# Mutating a nanobody against the putative transcriptional regulator SinR

The surface this nanobody covers lies near the N-terminus of the target, a putative SinR transcriptional regulator from Clostridiaceae. It consists of helical segments and a short connecting loop, and it mixes hydrophobic side chains with serines, lysines and exposed backbone.

Target sequence: MFNKEKIIKLLSEKGWSAYKLCKKANIPQSTVSDILTGKRKNPTAETLAKIADALGVSVNEFFDNEDIPTEEKSIEKLNKTIKENKIETIAAHFEGEDFTDEDIEDIENFIRFILSKKKK

Starting nanobody: QVQLQESGGGLVQAGGSLRLSCAASGSVRSIVSMDWDRQAPGKQRELVATIDGDDDTEYADSVKGRFTISRDNAKNTVYLQMNSLKPEDTAVYYCNALVKDSRGEPGIYWGQGTQVTVSS

The two are predicted to dock like this:
């Protein structure tokens, strides 16, 4: 199913306004507004391709992915936490390991704990 | 929950000035980006000014040099200073914003609009 929240999250990460998306994707402002409000629940493949190209992602990013194995999904979550907290060296040490969901949660909590001690 | 509220509209003589405000209230951590749009009777909604997360600004050609978008992050408010107003600027002015709530979750929100009327 198409999920407009995927687009909103990407806009937030890039710091883009809805207008900037319209301009970069070369689509009408009303089309972007209808998608982001949820008024247009099933955007055309052409429209989604333009948005994906503007955002530099695959169209698949706009859909819930129920086929991703839990381990891969957990690793994706850890990578996001590392990137958000600017801890790149630790990720290199865990590359290639087989982590459980509990391992990932423990790592995330440890990272957050370390960062809280540094004045956050 | 986040809400946007426009203010500062009204009746003004041609050549005059108005300052519009768009304040984000509720569970707001930060404003990521904001657009000011306008819609005159019988016309389509059009962009007036935008400010993104890098503080890059853009303006419609019809208002460039007369209007200035700015923001006050301490007040979670974005402003539109409108100088040298013309009767053609008569419209309902709307803000929309991408906002991170207090939990860091991004969302996009629309205001209700404020009327600007410029008499000749």
């Amino acid at each position: 199913m198409f999920n407009k929240e995927k687009i909103i999250k990407l806009l937030s990460e890039k710091g883009w306004s809805a207008y900037k998306l319209c301009k970069k994707a070369n689509i009408p402002q009303s089309t972007v507004s209808d998608i982001l409000t949820g008024k247009r629940k099933n955007p055309t493949a052409e429209t989604l391709a333009k948005i994906a190209d503007a955002l530099g992602v695959s169209v698949n990013e706009f859909f819930d992915n129920e086929d991703i194995p839990t381990e891969e999904k957990s690793i994706e979550k850890l990578n996001k936490t590392i990137k958000e907290n600017k801890i790149e060296t630790i990720a290199a040490h865990f590359e290639g390991e087989d982590f459980t969901d509990e391992d990932i949660e423990d790592i995330e909590n440890f990272i957050r704990f370390i960062l809280s001690k540094k004045k956050k | 929950q986040v809400q946007l509220q426009e203010s500062g509209g009204g009746l003004v003589q041609a050549g005059g000035s108005l300052r519009l405000s768009c304040a984000a209230s509720g569970s707001v951590r930060s404003i990521v980006s904001m657009d000011w749009d306008r819609q005159a009777p019988g016309k389509q909604r059009e962009l007036v000014a935008t400010i993104d997360g890098d503080d890059d600004t853009e303006y419609a050609d019809s208002v460039k040099g007369r209007f200035t978008i700015s923001r006050d992050n301490a007040k979670n408010t974005v402003y539109l200073q409108m100088n040298s107003l013309k009767p053609e600027d008569t419209a309902v002015y709307y803000c929309n914003a991408l906002v991170k709530d207090s939990r860091g979750e991004p969302g996009i929100y629309w205001g209700q609009g404020t009327q600007v009327t410029v008499s000749s």

Every structure and every change in binding here comes from a computer model, and none is measured. Residues are numbered sequentially along each chain, with no antibody numbering scheme. Each candidate carries mutations in the nanobody and is compared with the parent sequence, meaning the best design up to that point.

## 1. Ser33 to Trp

Ser33, in CDR1, lies against target Ser17 and hydrogen bonds to the backbone of target Trp16 and Ser17. Bottom line on this mutation: much poorer predicted binding.

The model cannot place the nanobody with confidence. A serine this close to the target backbone probably leaves no room for an indole ring, which also cannot reproduce the hydroxyl's bonding geometry.

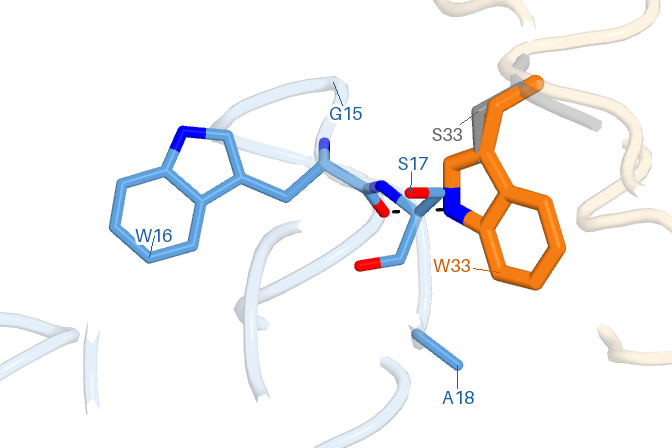
Ser33 to Trp near target Gly15, Trp16, Ser17 and Ala18, with the old side chain gray, the new one orange and target residues blue. These views use one predicted model apiece and draw its polar contacts as dashes; only those that persist from model to model count as bonds in the text.

## 2. Thr50 to Gln and Leu98 to Tyr

Thr50, in CDR2, hydrogen bonds to target Ser17 and rests against Tyr19. Leu98, in CDR3, contacts target Leu11 and Ser12. The variant is predicted to be a far worse binder than the parent sequence.

No reliable complex emerges. Both mutations bring longer, polar-tipped side chains into the interface, and either could be responsible.

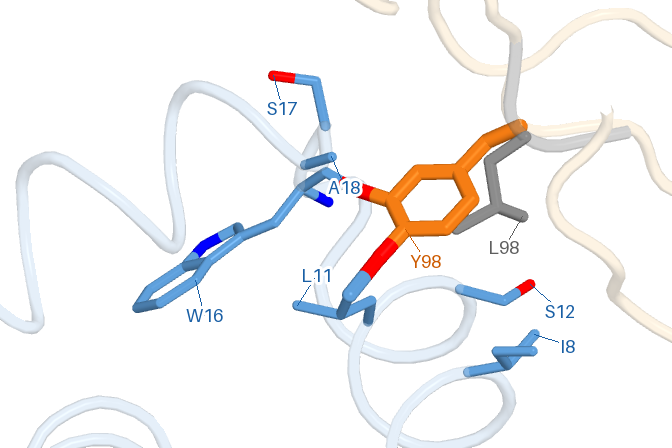
Leu98 to Tyr beside target Ile8, Leu11, Ser12 and Trp16 through Ala18.

## 3. Glu58 to Pro and Pro106 to Glu

Glu58, in CDR2, lies against target Tyr19 and Lys23 and forms a salt bridge with the lysine. Pro106, in CDR3, sits on target Ile8, Lys9 and Ser12. From what the model says, the pair likely diminishes binding.

Pro58 keeps only the Tyr19 contact. Glu106 gains a salt bridge with Lys9 and stays against Ser12 but leaves Ile8, while nanobody Trp110 picks up target Ser33. The new charge pair apparently does not repay the combined losses.

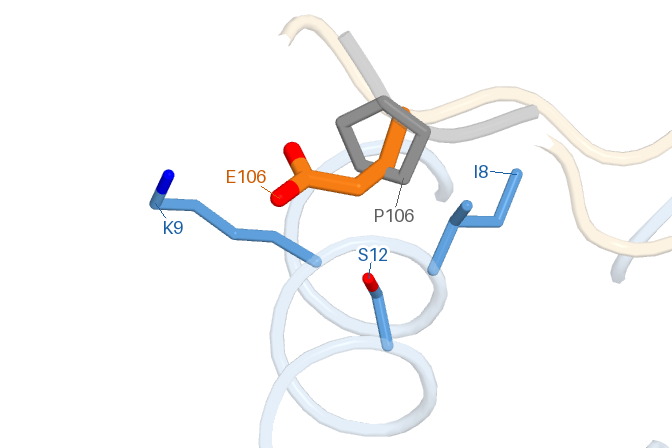
Pro106 to Glu with target Ile8, Lys9 and Ser12.

## 4. Gly53 to Asn

Gly53, in CDR2, forms a backbone-to-backbone hydrogen bond with target Gly15. The bottom line is poorer predicted binding.

Asn53 preserves that bond and adds contact with Gly15, but the salt bridge from nanobody Glu58 to target Lys23 disappears. A side chain here may shift CDR2 enough to disturb a contact further along.

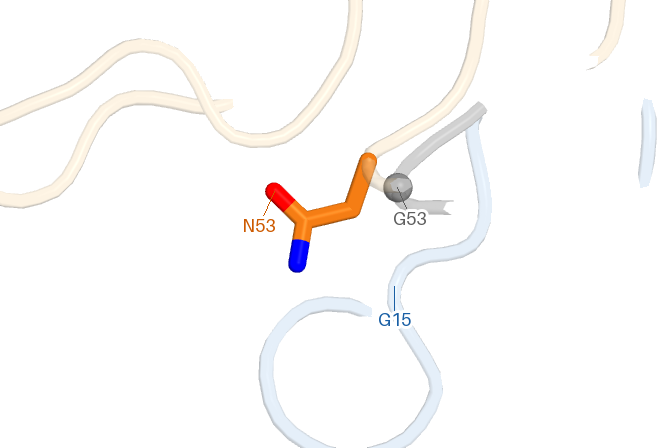
Gly53 to Asn next to target Gly15.

## 5. Asp35 to Met

Asp35, in CDR1, hydrogen bonds to target Ser17 and the backbone of Tyr19, and also rests against that tyrosine. The methionine variant is modelled as a worse binder than the parent sequence.

Met35 only grazes target Tyr19 and Gln29. Nanobody Thr50 also loses its bond to Ser17, and Trp110 its contact with target Leu36. Methionine cannot replace a carboxylate as a hydrogen bond acceptor, which probably loosens the surrounding interface.

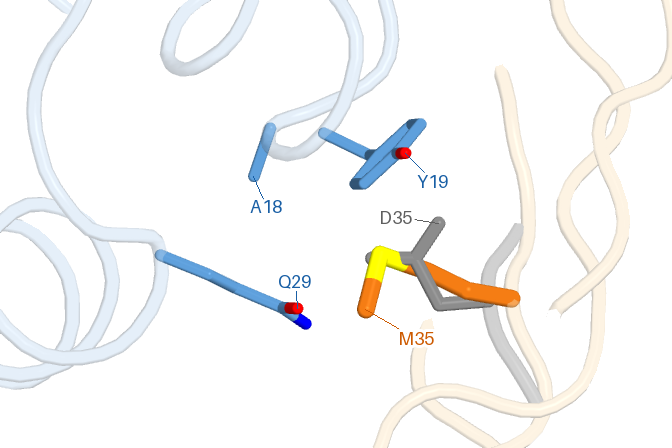
Asp35 to Met near target Ala18, Tyr19 and Gln29, with the parent laid onto the candidate's pose.

## 6. Asp52 to Ile and Gly107 to Phe

Asp52, in CDR2, forms a salt bridge with target Lys20. Gly107, in CDR3, just brushes target Ile8. According to the model, these mutations likely diminish binding severely.

The complex has no dependable predicted arrangement. Isoleucine cannot pair with a lysine's charge, and a ring in place of glycine could crowd CDR3, but the two effects cannot be separated.

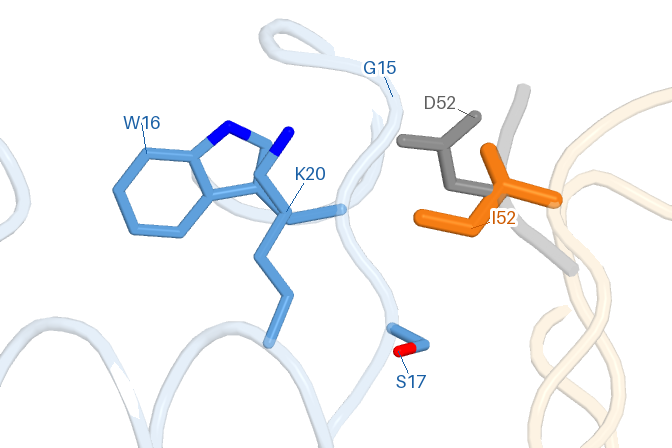
Asp52 to Ile with target Gly15, Trp16, Ser17 and Lys20.

## 7. Asp52 to Ser and Leu98 to Met

The residues replaced are Asp52, the partner of target Lys20, and Leu98, which lies on target Leu11 and Ser12. Bottom line on the pair: weaker predicted binding.

Ser52 makes only glancing contact with target Gly15 and Lys20, whereas Met98 keeps leucine's contacts and extends to Ile8. The missing salt bridge is a plausible cause, although neither mutation is tested alone.

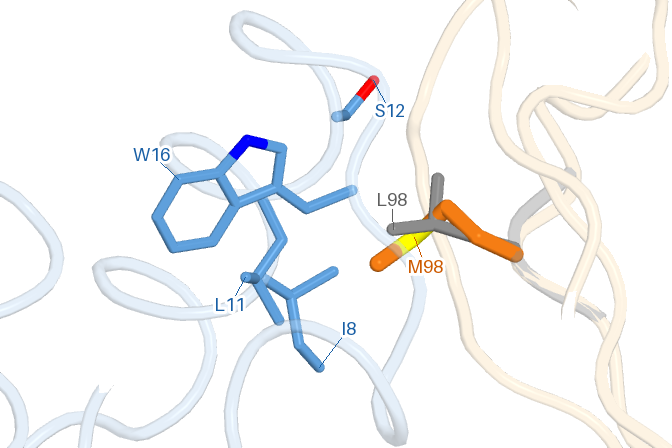
Leu98 to Met among target Ile8, Leu11, Ser12 and Trp16.

## 8. Thr50 to Met

Here Thr50 changes alone, from a residue that hydrogen bonds to target Ser17 and touches Tyr19. The variant is predicted to be a far better binder than the parent sequence, and it becomes the new parent.

Met50 gives up the hydrogen bond and lies against both Ser17 and Tyr19. Its flexible, nonpolar chain probably fits the tyrosine ring more closely, while nanobody Asp35 remains available to Ser17. Candidate 2's glutamine is similarly long but polar, and its own effect is unknown.

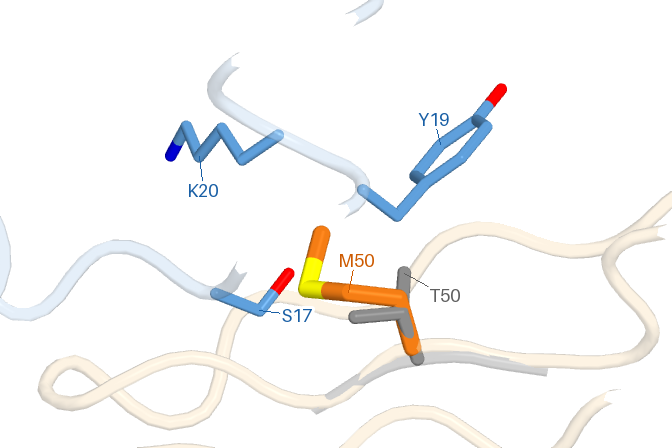
Thr50 to Met beside target Ser17, Tyr19 and Lys20.

## 9. Ser33 to Asn and Pro106 to Asp

Nanobody Ser33 bonds to the backbone of target Trp16 and Ser17, and Pro106 covers target Ile8, Lys9 and Ser12. From what the model says, the pair likely weakens binding a great deal.

The nanobody's position becomes uncertain. Even asparagine may be too large at position 33, and aspartate lacks proline's rigid, nonpolar ring. Either could account for the result.

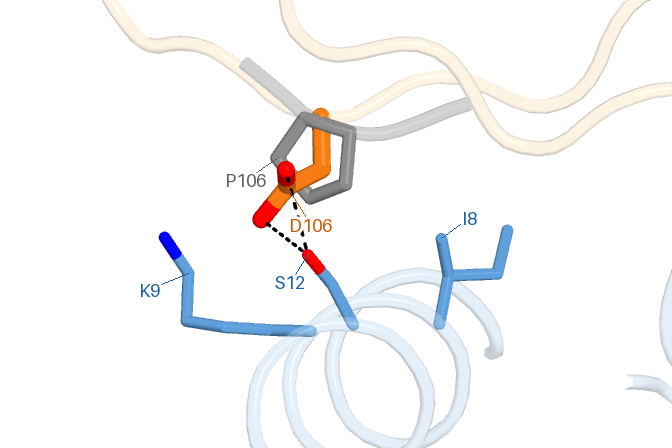
Pro106 to Asp near target Ile8, Lys9 and Ser12.

## 10. Asn96 to Gly and Leu98 to Tyr

In CDR3, Asn96 lightly touches target Ala18, and Leu98 rests on target Leu11 and Ser12. The bottom line is much poorer predicted binding.

As in candidate 2, Tyr98 accompanies a complex the model cannot settle. Its size or its hydroxyl may suit this site badly, though glycine could also destabilize the base of CDR3.

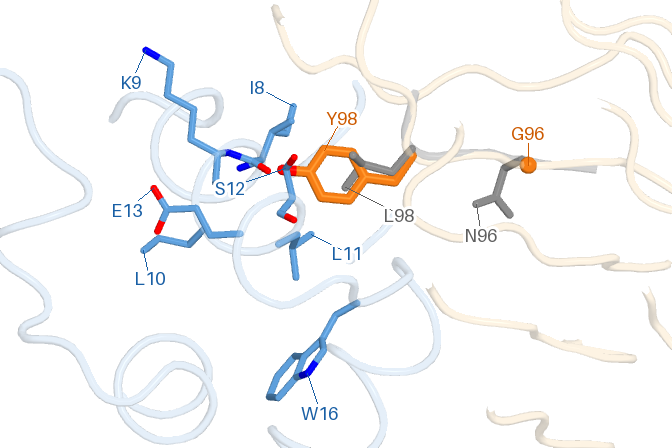
Leu98 to Tyr and Asn96 to Gly near target Ile8 through Glu13 and Trp16, with the candidate laid onto the parent's pose.

## 11. Asp35 to His and Pro106 to Thr

Asp35 bonds to target Ser17 and the Tyr19 backbone, while Pro106 contacts target Ile8, Lys9 and Ser12. This variant is expected to bind far worse than the parent sequence.

No trustworthy structure results. Histidine is bulkier than aspartate and lacks its negative charge, so it probably disrupts those bonds. Losing the proline may contribute too.

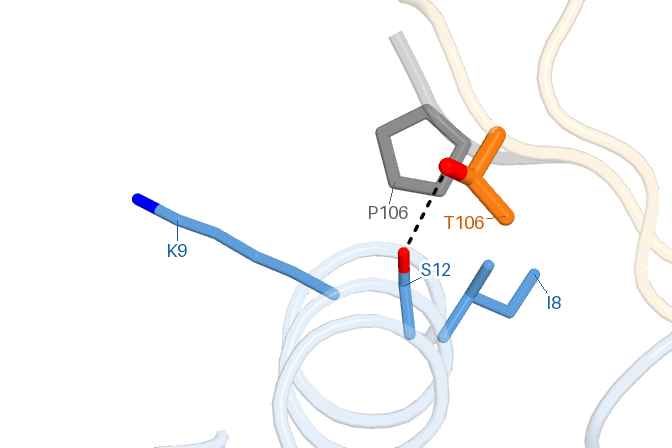
Pro106 to Thr alongside target Ile8, Lys9 and Ser12.

## 12. Ser33 to Phe and Gly53 to Leu

Both original residues hydrogen bond to the backbone of the target's loop, Ser33 at Trp16 and Ser17, and Gly53 at Gly15. The model indicates that the pair likely diminishes binding sharply.

The prediction gives no clear docking position. Added bulk probably blocks close approach to the loop, consistent with the single mutations in candidates 1 and 4.

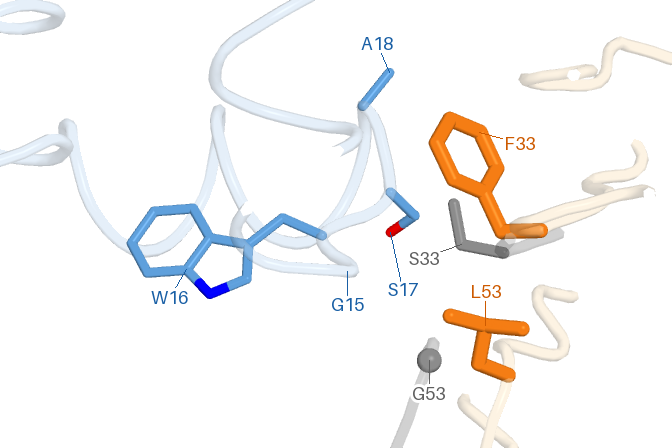
Ser33 to Phe and Gly53 to Leu against target Gly15 through Ala18.

## 13. Asp35 to Glu

This mutation keeps the charge of Asp35, the partner of target Ser17 and Tyr19, and adds one methylene group. Bottom line: poorer predicted binding.

Glu35 retains the Tyr19 contacts but bonds to target Gln29 instead of Ser17, and nanobody Val32 gains contact with target Ser12. Together with candidate 5, this suggests that the site needs a carboxylate at aspartate's shorter reach.

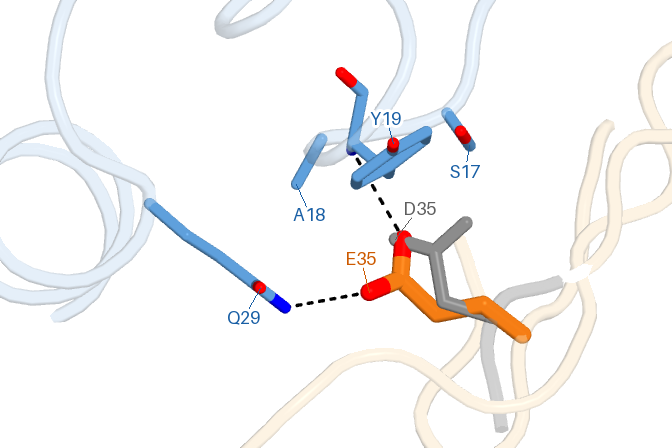
Asp35 to Glu with target Ser17, Ala18, Tyr19 and Gln29.

## 14. Glu105 to Ile

Glu105, in CDR3, has only a marginal contact with target Lys9. The variant is predicted to be about as good a binder as the parent sequence, which stays in place.

Ile105 has no consistent contact with the target. This position probably faces mostly solvent, where exchanging a charge for a hydrocarbon matters little.

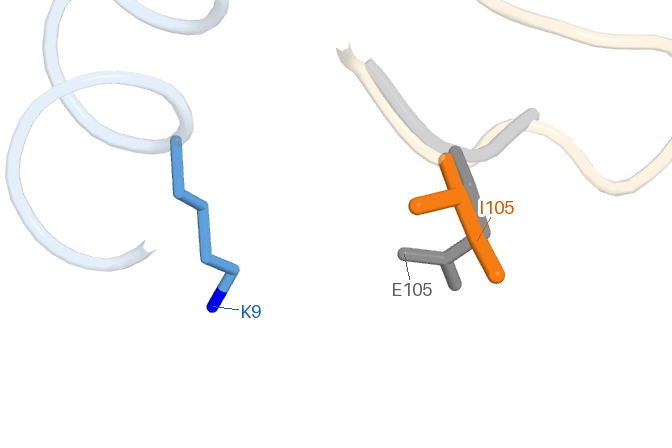
Glu105 to Ile near target Lys9.

## 15. Leu98 to Phe and Lys100 to Arg

Leu98 lies on target Leu11 and Ser12, and Lys100, also in CDR3, skims Ser12. From what the model says, the pair likely enhances binding. Both mutations join Met50 in the parent sequence.

Phe98 trades Ser12 for a wider footprint on target Ile8, Leu11, Ser17 and Ala18, while nanobody Pro106 loses Ile8. Arg100 only brushes target Ser12 and Glu13. The ring's packing is a plausible explanation, though arginine's share is unknown. If so, tyrosine's hydroxyl, more than its ring, may be the difficulty in candidates 2 and 10.

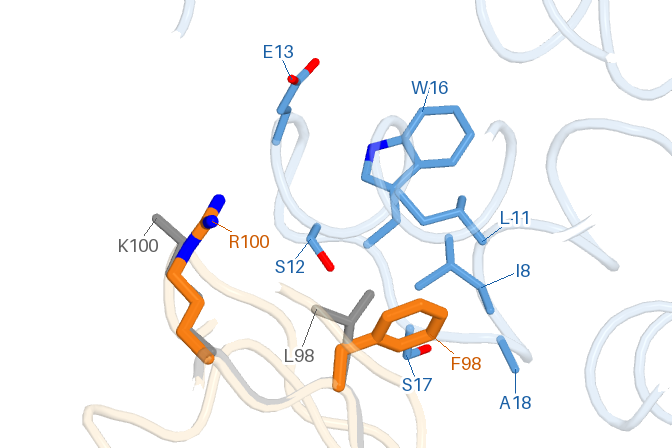
Leu98 to Phe and Lys100 to Arg near target Ile8, Leu11 through Glu13 and Trp16 through Ala18, with the parent laid onto the candidate's pose.

## 16. Asp56 to Thr and Gly107 to Thr

Asp56, in CDR2, sits at the fringe of target Lys20, and Gly107 grazes target Ile8. The bottom line is much weaker predicted binding.

Thr56 has no lasting target contact, Thr107 still grazes Ile8, and nanobody Ile108 loses its hold on that residue. These modest changes do not fully explain so large a drop. CDR3 may need glycine's flexibility, or the lost charge near Lys20 may matter.

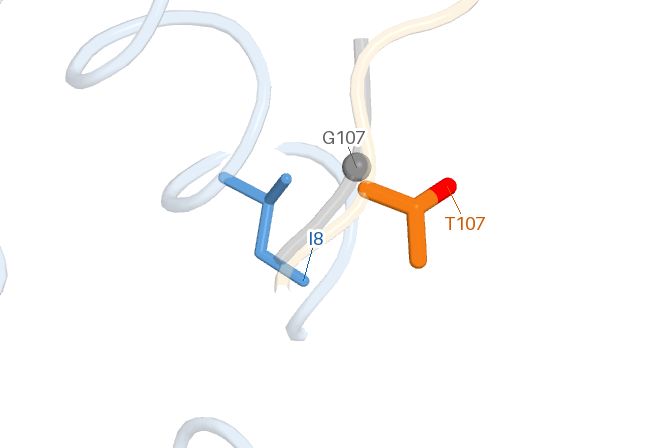
Gly107 to Thr beside target Ile8.

## 17. Met34 to Ala and Gly104 to Asp

Met34, in CDR1, scarcely touches target Ser17, and Gly104, in CDR3, has no steady partner on the target. The variant is predicted to be a better binder than the parent sequence, and both mutations are kept.

Neither new residue gains a contact. Elsewhere in the nanobody, Asp35 adds a hydrogen bond to the backbone of target Ala18, and Arg100 forms one with target Ser12. The benefit is probably indirect, through repositioned loops, and cannot be assigned to either mutation.

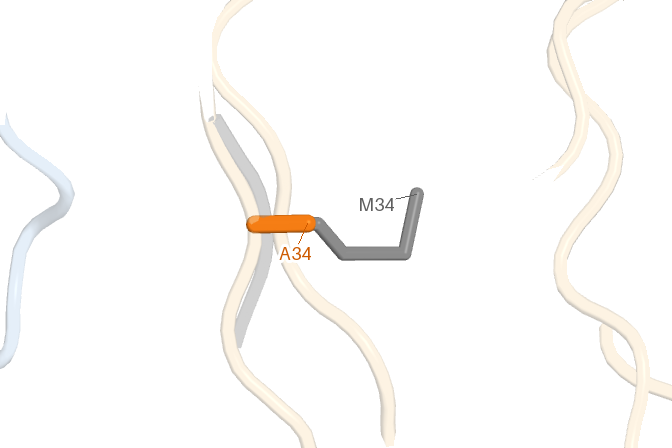
Met34 to Ala, with no target residue close enough to be drawn.

## The resulting design

Candidate 17 is the best overall, with a confidently modelled interface and much stronger predicted binding than the start. It carries Met34 to Ala, Thr50 to Met, Leu98 to Phe, Lys100 to Arg and Gly104 to Asp.

Final nanobody: QVQLQESGGGLVQAGGSLRLSCAASGSVRSIVSADWDRQAPGKQRELVAMIDGDDDTEYADSVKGRFTISRDNAKNTVYLQMNSLKPEDTAVYYCNAFVRDSRDEPGIYWGQGTQVTVSS

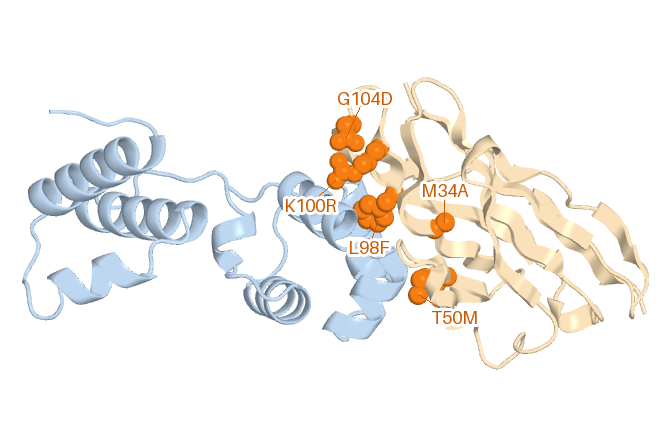
The whole final complex, with the target pale blue, the nanobody pale orange and side chains that differ from the start as orange spheres.

## What this target wants from a binder

Against the target's stretch from Gly15 to Tyr19, the predictions favor short residues with precise hydrogen bonds: Ser33, Asp35 and Gly53. Every candidate that enlarges one of them is predicted to bind worse, even when the charge is preserved.

Nonpolar packing is favored around those bonds. Met50 against target Tyr19 is the one gain traced to a single mutation. Phe98 spans target Ile8, Leu11, Ser17 and Ala18, and nanobody Ile108 and Trp110 cover target Leu36.

The predictions also favor keeping the acids Asp52 and Glu58 opposite target Lys20 and Lys23, retaining Pro106 and Gly107 in CDR3, and avoiding tyrosine at position 98. That advice is less certain because it rests on paired mutations.